# Reading a minibinder interface on an Aspergillus CENP-V/GFA domain protein

The most distinctive residue at this site is a tryptophan, sitting in a loop just past the end of a strand. The target is a CENP-V/GFA domain-containing protein from Aspergillus, and its partner is an 84-residue minibinder built from a helix and four strands. Nothing here is measured at the bench: structures and outcomes are all computed.

Target sequence: MSSSNSGSCLCGAVKYGLSDAPEVCYMCHCNSCQKVSGSAFTANCLYKRENLNIIQGHGVIKTYSDQATFSGQALERSFCDTCGSNLFLQSKLLGEMGMVAVPSGTIDDRTELRPKIEAWCQSRRSWLSGVEGTEQKEKQ

Starting binder: DLLREIARLAEESYLELRDFVREARKSPNVSGDVSFSEVDGEAMMTIDFYDNDADDPGEIVMTAFVLFRERDGRIVPLIVFAYQ

Computed backbone of the complex, before any changes:
């Protein structure tokens, strides 16, 4: 089965397995995503939580509870305490759906992890164009 | 048919997501603007949620994307959301 994958933080202290393909991949241009990535956007893949297995590094994973969201829903941003890599994105709503979001840059085989959704396109940096084949959503 | 099933699931998903946003914001007057599109042959509903009691009621407080995926002869909703 070629749908399994694995991933790690930059320093390798955290390693995880993904036993099946993601349900969907997406990217987000919002201001918070730019800040957390230190980049123009985040790219994430949504996985069933049951398909994510942390192989090592449980003790160095730290979580920042982001309470300052427009929706009022806390967003749990898990990262490696050693190197700072963002690893998992969770919320109450994602948890109730049995899902977790994983930054695709930490996934080992990411060549086929194309985003299908592009969120907050109004905040896309002016020197970027949209990604072909994505459903793009503007906020005005 | 498939369109009727998608319509039914869309309404269910909208109401569930609206209730989540209403609870999170403690506001009974959250409503959503719904649009439909298609991504790679799969229907998708996009919902922009507004809080009509907010100081700026024209500001979107959450966007949700509901992808309607066929699995084993059934349509199942997959929810992706974007927020700030």
């Amino acid at each position: 089965m070629s749908s399994s994958n694995s991933g790690s933080c930059l320093c390798g202290a955290v390693k995880y397995g993904l036993s099946d393909a993601p349900e969907v991949c997406y990217m987000c241009h919002c201001n918070s995503c730019q800040k957390v990535s230190g980049s123009a956007f985040t790219a994430n893949c949504l996985y069933k939580r049951e398909n994510l297995n942390i192989i090592q590094g449980h003790g160095v994973i730290k979580t920042y509870s982001d309470q300052a969201t427009f929706s009022g829903q806390a967003l749990e941003r898990s990262f490696c305490d050693t190197c700072g890599s963002n690893l998992f994105l969770q919320s109450k709503l994602l948890g109730e759906m049995g899902m977790v979001a994983v930054p695709s840059g930490t996934i080992d085989d990411r060549t086929e992890l194309r985003p299908k959704i592009e969120a907050w396109c109004q905040s896309r940096r002016s020197w970027l164009s949209g990604v072909e084949g994505t459903e793009q959503k503007e906020k005005q | 048919d498939l369109l009727r099933e998608i319509a039914r699931l869309a309404e269910e998903s909208y109401l569930e997501l609206r209730d989540f946003v209403r609870e999170a914001r403690k506001s009974p007057n959250v409503s959503g603007d719904v649009s439909f599109s298609e991504v790679d042959g799969e229907a998708m509903m996009t919902i922009d949620f507004y809080d009509n009691d907010a100081d700026d009621p024209g500001e979107i407080v959450m966007t949700a994307f509901v992808l309607f995926r066929e699995r084993d002869g059934r349509i199942v909703p997959l929810i992706v959301f974007a927020y700030q």

Each mutant is made from the best design so far and compared with it.

## 1. V39D+A82M

Computed for V39D+A82M: far weaker binding to the target. In the starting binder, V39 on strand 1 rests against target K116 and E135, and A82 on strand 4 against W120. The mutant cannot be placed reliably, so its contacts are unknown. Aspartate might repel E135, or methionine might crowd the tryptophan. Neither mutation is kept.

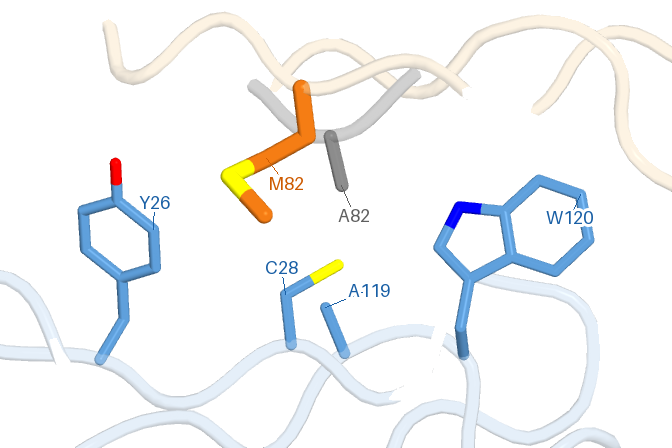
A82M, with the old side chain gray, the new one orange, and target Y26, C28, A119 and W120 blue. Here and below, any dashes link polar atoms that lie close in one sampled model; the text counts only contacts that most of the models share.

## 2. E16R

After E16R, the binder is predicted to bind tighter. The glutamate on its helix has no lasting partner, while arginine just reaches target E96 and M97. With so little direct contact, the likely benefit is electrostatic: a positive charge replaces a negative one near E96. E16R is carried forward.

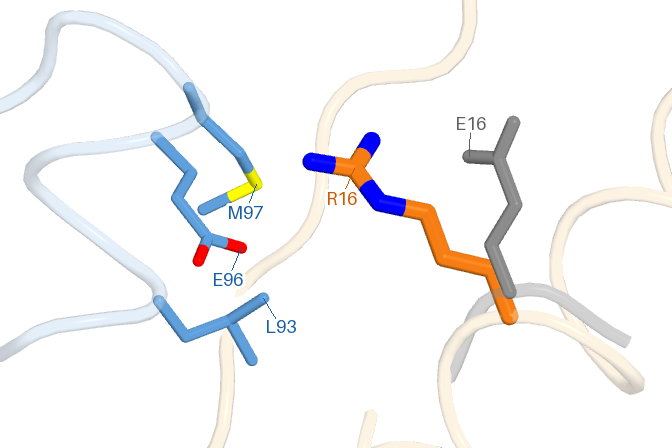
E16R beside target L93, E96 and M97.

## 3. F81P

Introduce F81P and what you get is an improvement in predicted binding. On strand 4, proline meets target L93 and L94 just as phenylalanine does. Binder A82 gains a backbone hydrogen bond to target W120, and binder L67 regains contact with target V24. Proline restricts backbone rotation, so it may hold this segment in a suitable shape. F81P stays in.

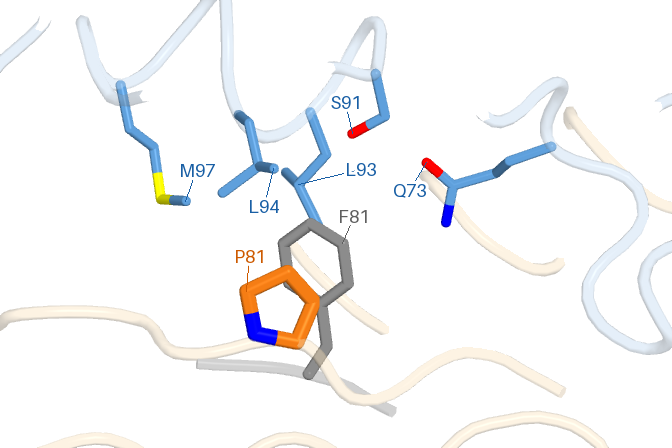
F81P with target S91, L93, L94 and M97.

## 4. A24M+Y83T

For A24M+Y83T, computed binding is about the same. Methionine extends the helix's contact from target G72 to Q73 and K92. In the binder's tail, Y83 lies against target Q73, L75 and S91 and hydrogen-bonds to S91, whereas threonine only grazes L75. Gain and loss may cancel, and the pair is dropped.

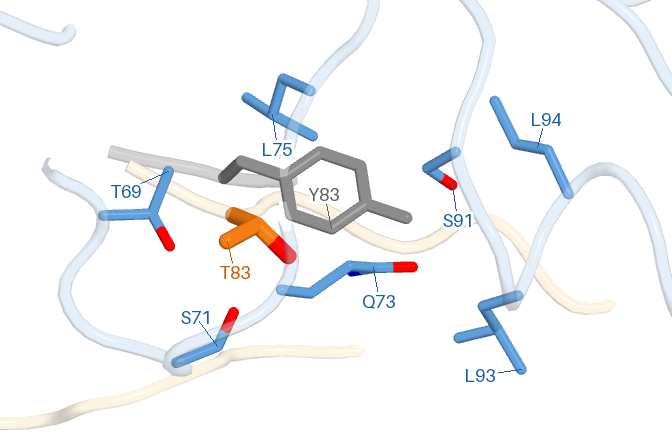
Y83T among target S71, Q73, L75 and S91.

## 5. V61T

After V61T, the binder is expected to bind as before. Threonine resembles valine in shape but is more polar, and it loses the contact with target F70. The main-chain hydrogen bond from strand 3 to target S71 survives, which may explain the tolerance. Valine stays.

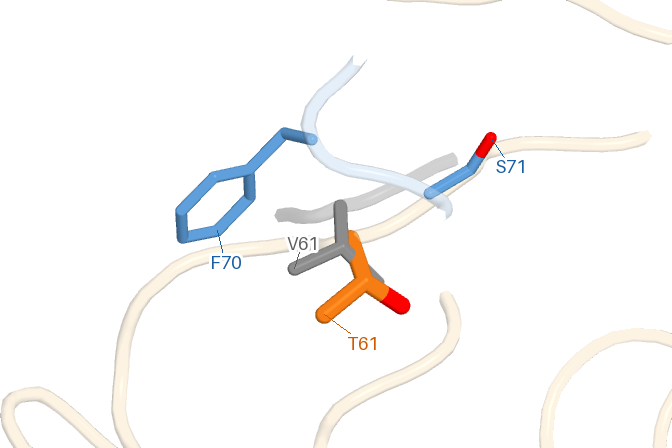
V61T next to target F70 and S71.

## 6. A82I

Introduce A82I and there is no real shift in modelled binding. The branched side chain reaches target Y26 and A119, but this position's backbone hydrogen bond to W120 disappears. That looks like an even trade of polar for nonpolar contact, and alanine is retained.

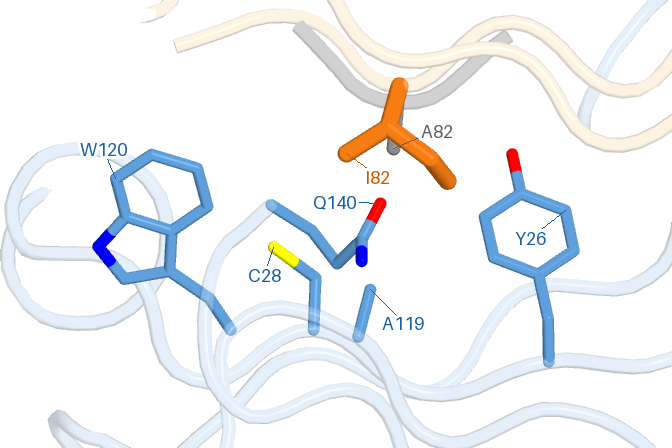
A82I near target Y26, A119 and W120.

## 7. Y83N

Computed for Y83N: weaker binding to the target. Asparagine gives up tyrosine's contacts with target Q73, L75 and S91 and settles against C33 instead. The threonine of mutant 4 also sheds most of those contacts, without a net penalty, so the trouble here may be a displaced tail. Y83N is discarded.

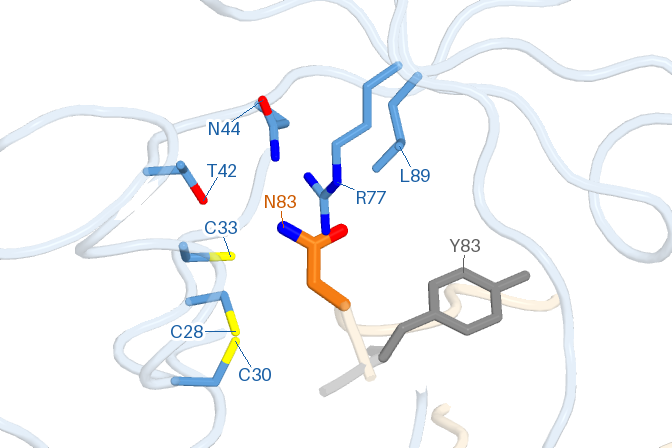
Y83N with target C28, C30 and C33.

## 8. D40L+I60Y

After D40L+I60Y, the binder is predicted to bind far more loosely. Both positions are in loops. Leucine still touches target K116 but cannot form aspartate's salt bridge. Tyrosine keeps isoleucine's contact with target W120 and adds F70 and K139, while binder E59 and V61 lose F70. Lost charge pairing and crowding are both plausible causes, and neither mutation is kept.

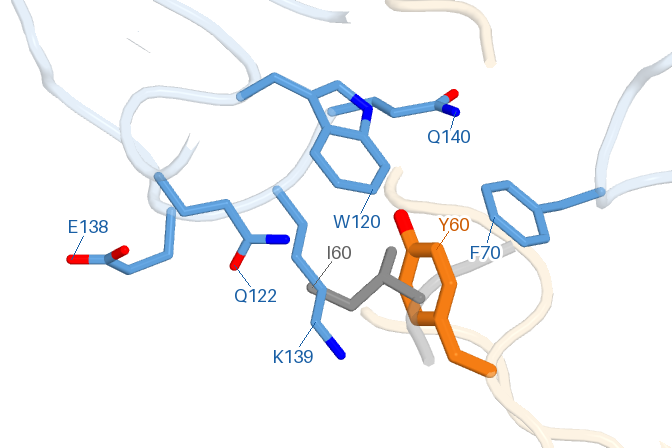
I60Y among target F70, W120 and K139.

## 9. R71N

Introduce R71N and predicted binding hardly moves. The arginine on strand 3 forms a salt bridge with target E23 but also sits near the positive K48. Asparagine has no stable partner, so an attraction and a repulsion may vanish together. R71 remains.

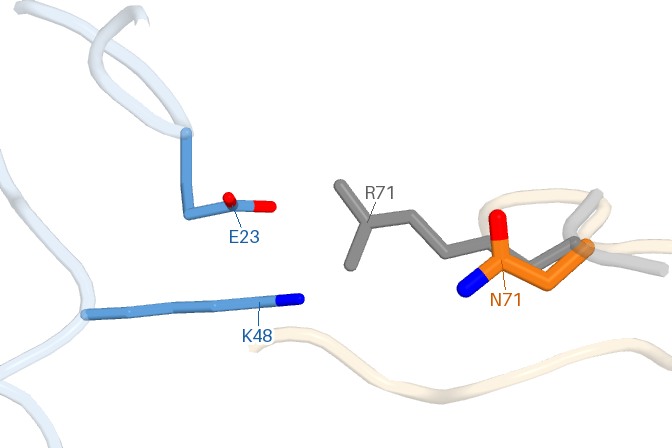
R71N with target E23 and K48.

## 10. I60V

For I60V, computed binding is essentially unaltered. The shorter loop residue still meets target W120 and also touches K139. Binder A82 loses its backbone hydrogen bond to target W120, which suggests that this bond is not indispensable. The best design so far keeps isoleucine.

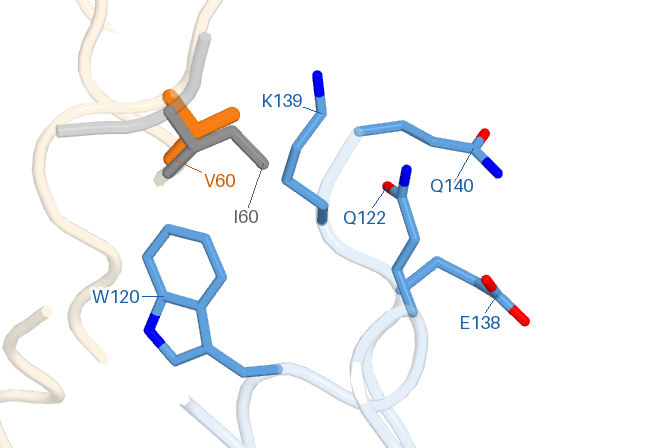
I60V beside target W120 and K139.

## 11. E59R+T63Q

After E59R+T63Q, the binder is expected to bind tighter. Loop position 59 leans on target F70 with either side chain. On strand 3, T63 only brushes target W120, whereas glutamine lies against it and hydrogen-bonds to its backbone. That longer reach is an appealing explanation, but the charge reversal could contribute too. Both mutations are carried forward.

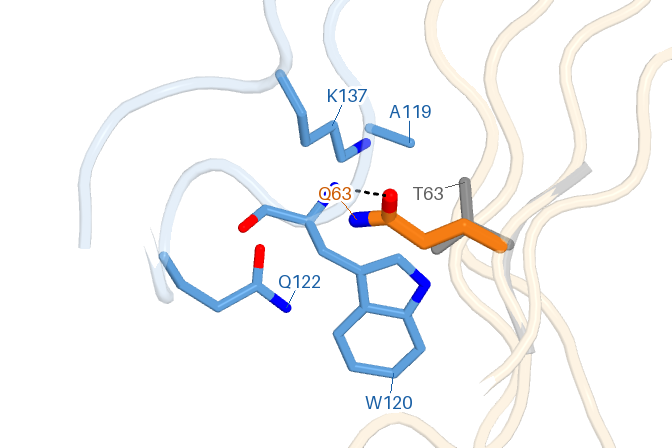
T63Q with target A119, W120, Q122 and K137.

## 12. F65Y

Introduce F65Y and what you get is no shift in modelled binding. The ring on strand 3 covers target I117 and A119 either way, and tyrosine also touches E135. The shared aromatic ring seems to do the work, with little added by the hydroxyl. F65 stays.

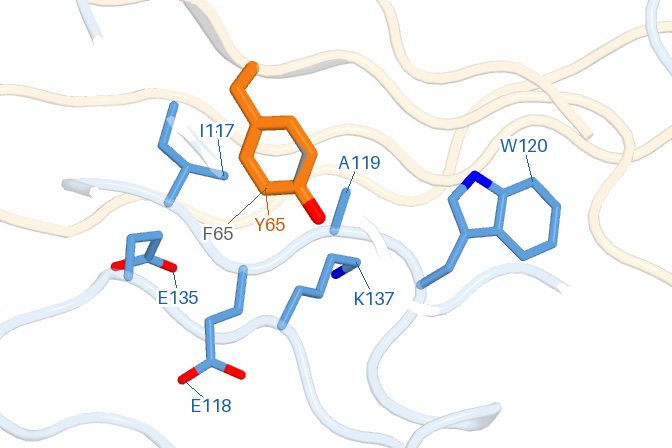
F65Y near target I117, A119 and E135.

## 13. M44F

Computed for M44F: much the same binding to the target. On strand 2, phenylalanine keeps methionine's contacts with target I117 and E135 and adds K116. Binder D33 gains a salt bridge to target K137, but binder D40 and R69 lose theirs to K116 and E23. The rearrangement appears to break even, so M44 remains.

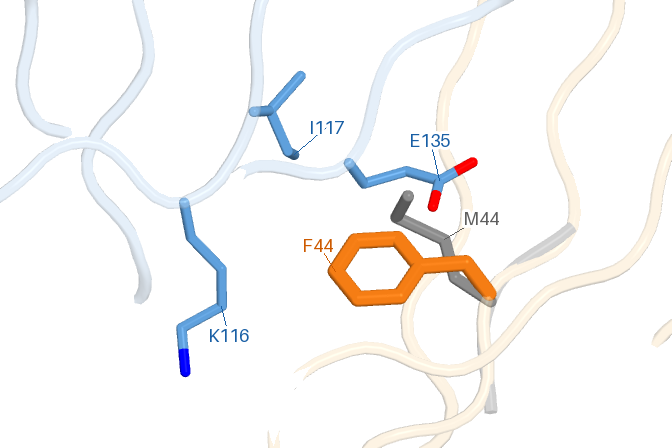
M44F beside target K116, I117 and E135.

## 14. R16L+A24M

After R16L+A24M, the binder is predicted to bind as before. Leucine loses arginine's faint contact with target E96 and M97, and methionine meets target Q73 in place of alanine's G72. Perhaps removing glutamate matters more in mutant 2 than adding arginine, although methionine could mask a loss here. The pair is not kept.

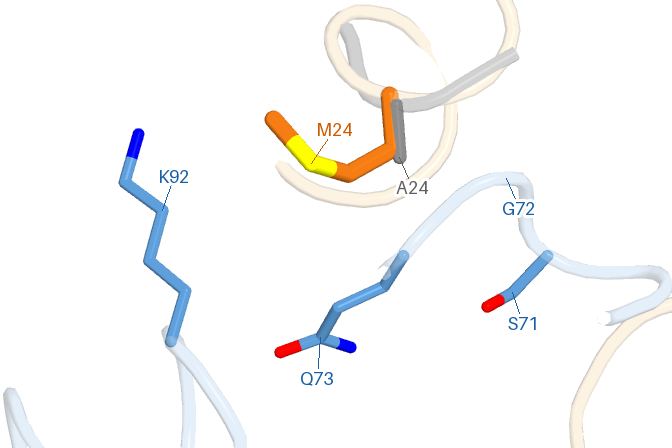
A24M with target S71, G72, Q73 and K92.

## 15. A24G+Y83Q

Introduce A24G+Y83Q and predicted binding improves. Where alanine rests on target G72, glycine just skims S71, G72 and Q73. Glutamine exchanges tyrosine's contacts with target Q73, L75 and S91 for hydrogen bonds to S71 and the Q73 backbone.

Along the helix, binder F20 (through its backbone) and binder E23 gain hydrogen bonds to target Q73, and binder R16 forms a salt bridge with target E96. Less bulk may let the helix settle against the target loop, though neither mutation is tested alone. Both are carried forward.

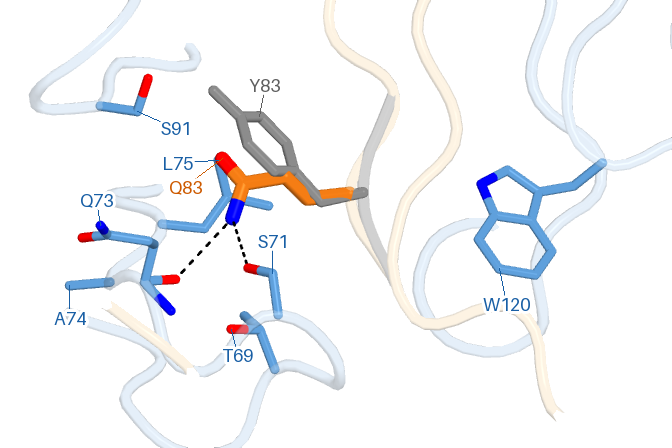
Y83Q among target S71, Q73, L75 and S91.

## 16. R16L+Q63K

For R16L+Q63K, computed binding is about unchanged. Leucine forfeits the salt bridge to target E96 and only brushes L93. Lysine stays against target W120 but hydrogen-bonds to Q122 instead of the W120 backbone, and binder D48 loses its salt bridge to target K137. The contacts don't explain why these losses cost so little. Neither mutation is adopted.

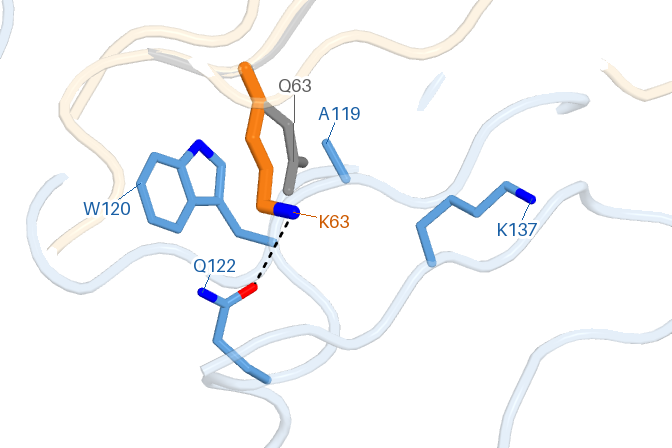
Q63K near target W120, Q122 and K137.

## 17. R59E+V80P

After R59E+V80P, the binder is expected to bind far more loosely. Position 59 still touches target F70, and position 80 still touches Y26. However, binder L78 loses target V24, binder P81 loses L93, and binder Q83 loses its bond to the Q73 backbone.

Earlier designs tolerate E59, so suspicion falls on proline, which lacks a backbone NH and may distort strand 4 next to P81. The pair is discarded.

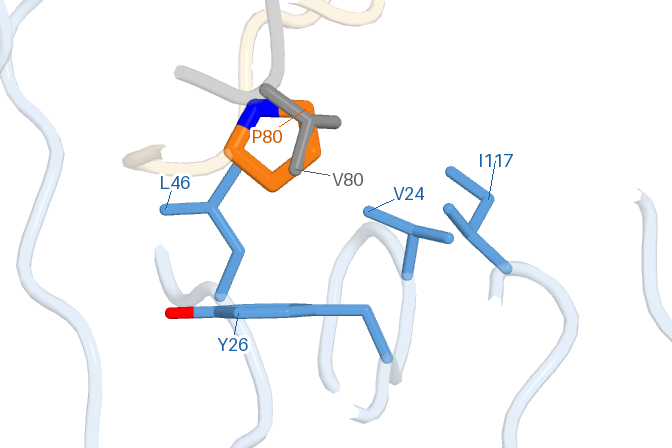
V80P with target V24, Y26, L46 and I117.

## 18. R16Y

Introduce R16Y and modelled binding stays about level. Arginine's salt bridge to target E96 becomes a hydrogen bond, and the tyrosine ring lies against L93. Together with the leucine mutants, this suggests that the position does not need a positive charge. R16 is retained.

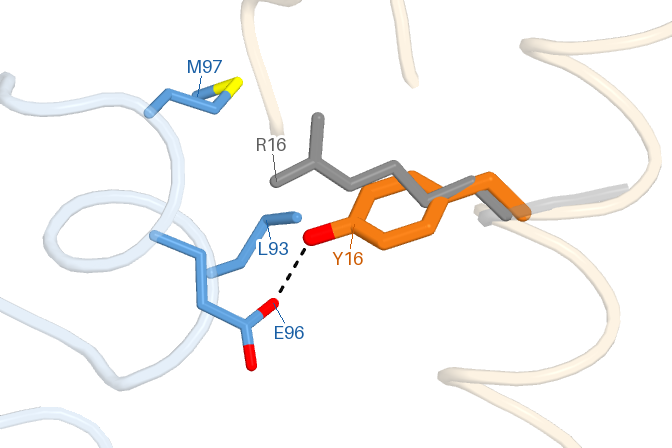
R16Y beside target L93, E96 and M97.

## 19. D48S

Computed for D48S: essentially unaltered binding to the target. The aspartate on strand 2 forms a salt bridge with target K137, which serine scarcely reaches. Charged groups give up water to pair, so this bridge may bring little net benefit. D48 stays.

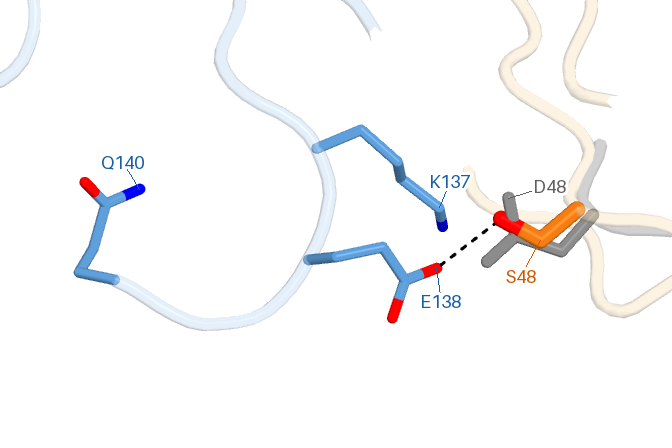
D48S with target K137, E138 and Q140.

## What this target wants from a binder

The best design overall is mutant 15, which carries E16R+A24G+E59R+T63Q+F81P+Y83Q and is predicted to bind far better than the start.

Final binder: DLLREIARLAEESYLRLRDFVREGRKSPNVSGDVSFSEVDGEAMMTIDFYDNDADDPGRIVMQAFVLFRERDGRIVPLIVPAQQ

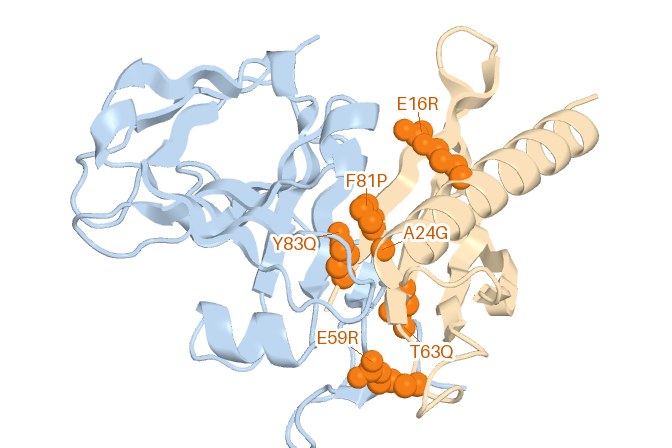
The final complex, with the target pale blue, the binder pale orange, and side chains that differ from the start as orange spheres.

The predictions favor a nonpolar face on the binder's strands. M44 and F65 cover target I117, L67 and L78 meet target V24, and V80 meets target Y26. At binder position 81, against target L93 and L94, proline is preferred to phenylalanine.

Around that face, they favor polar side chains that can reach the target's loop backbones: Q63 at target W120, introduced together with R59, and Q83 at target S71 and Q73, introduced together with G24. Near target E96, binder position 16 does better with arginine than glutamate, and tyrosine serves about as well as arginine. The salt bridges from binder D48 and R71 each appear dispensable, and extra bulk at 44, 65 or 82 brings no predicted gain on its own.

The predictions argue against asparagine at 83, and strongly against V39D+A82M, D40L+I60Y and R59E+V80P. Since those pairs are never separated, the cautious choice is to keep binder V39 and D40 facing target K116, modest side chains at 60 and 82 beside target W120, and valine at 80.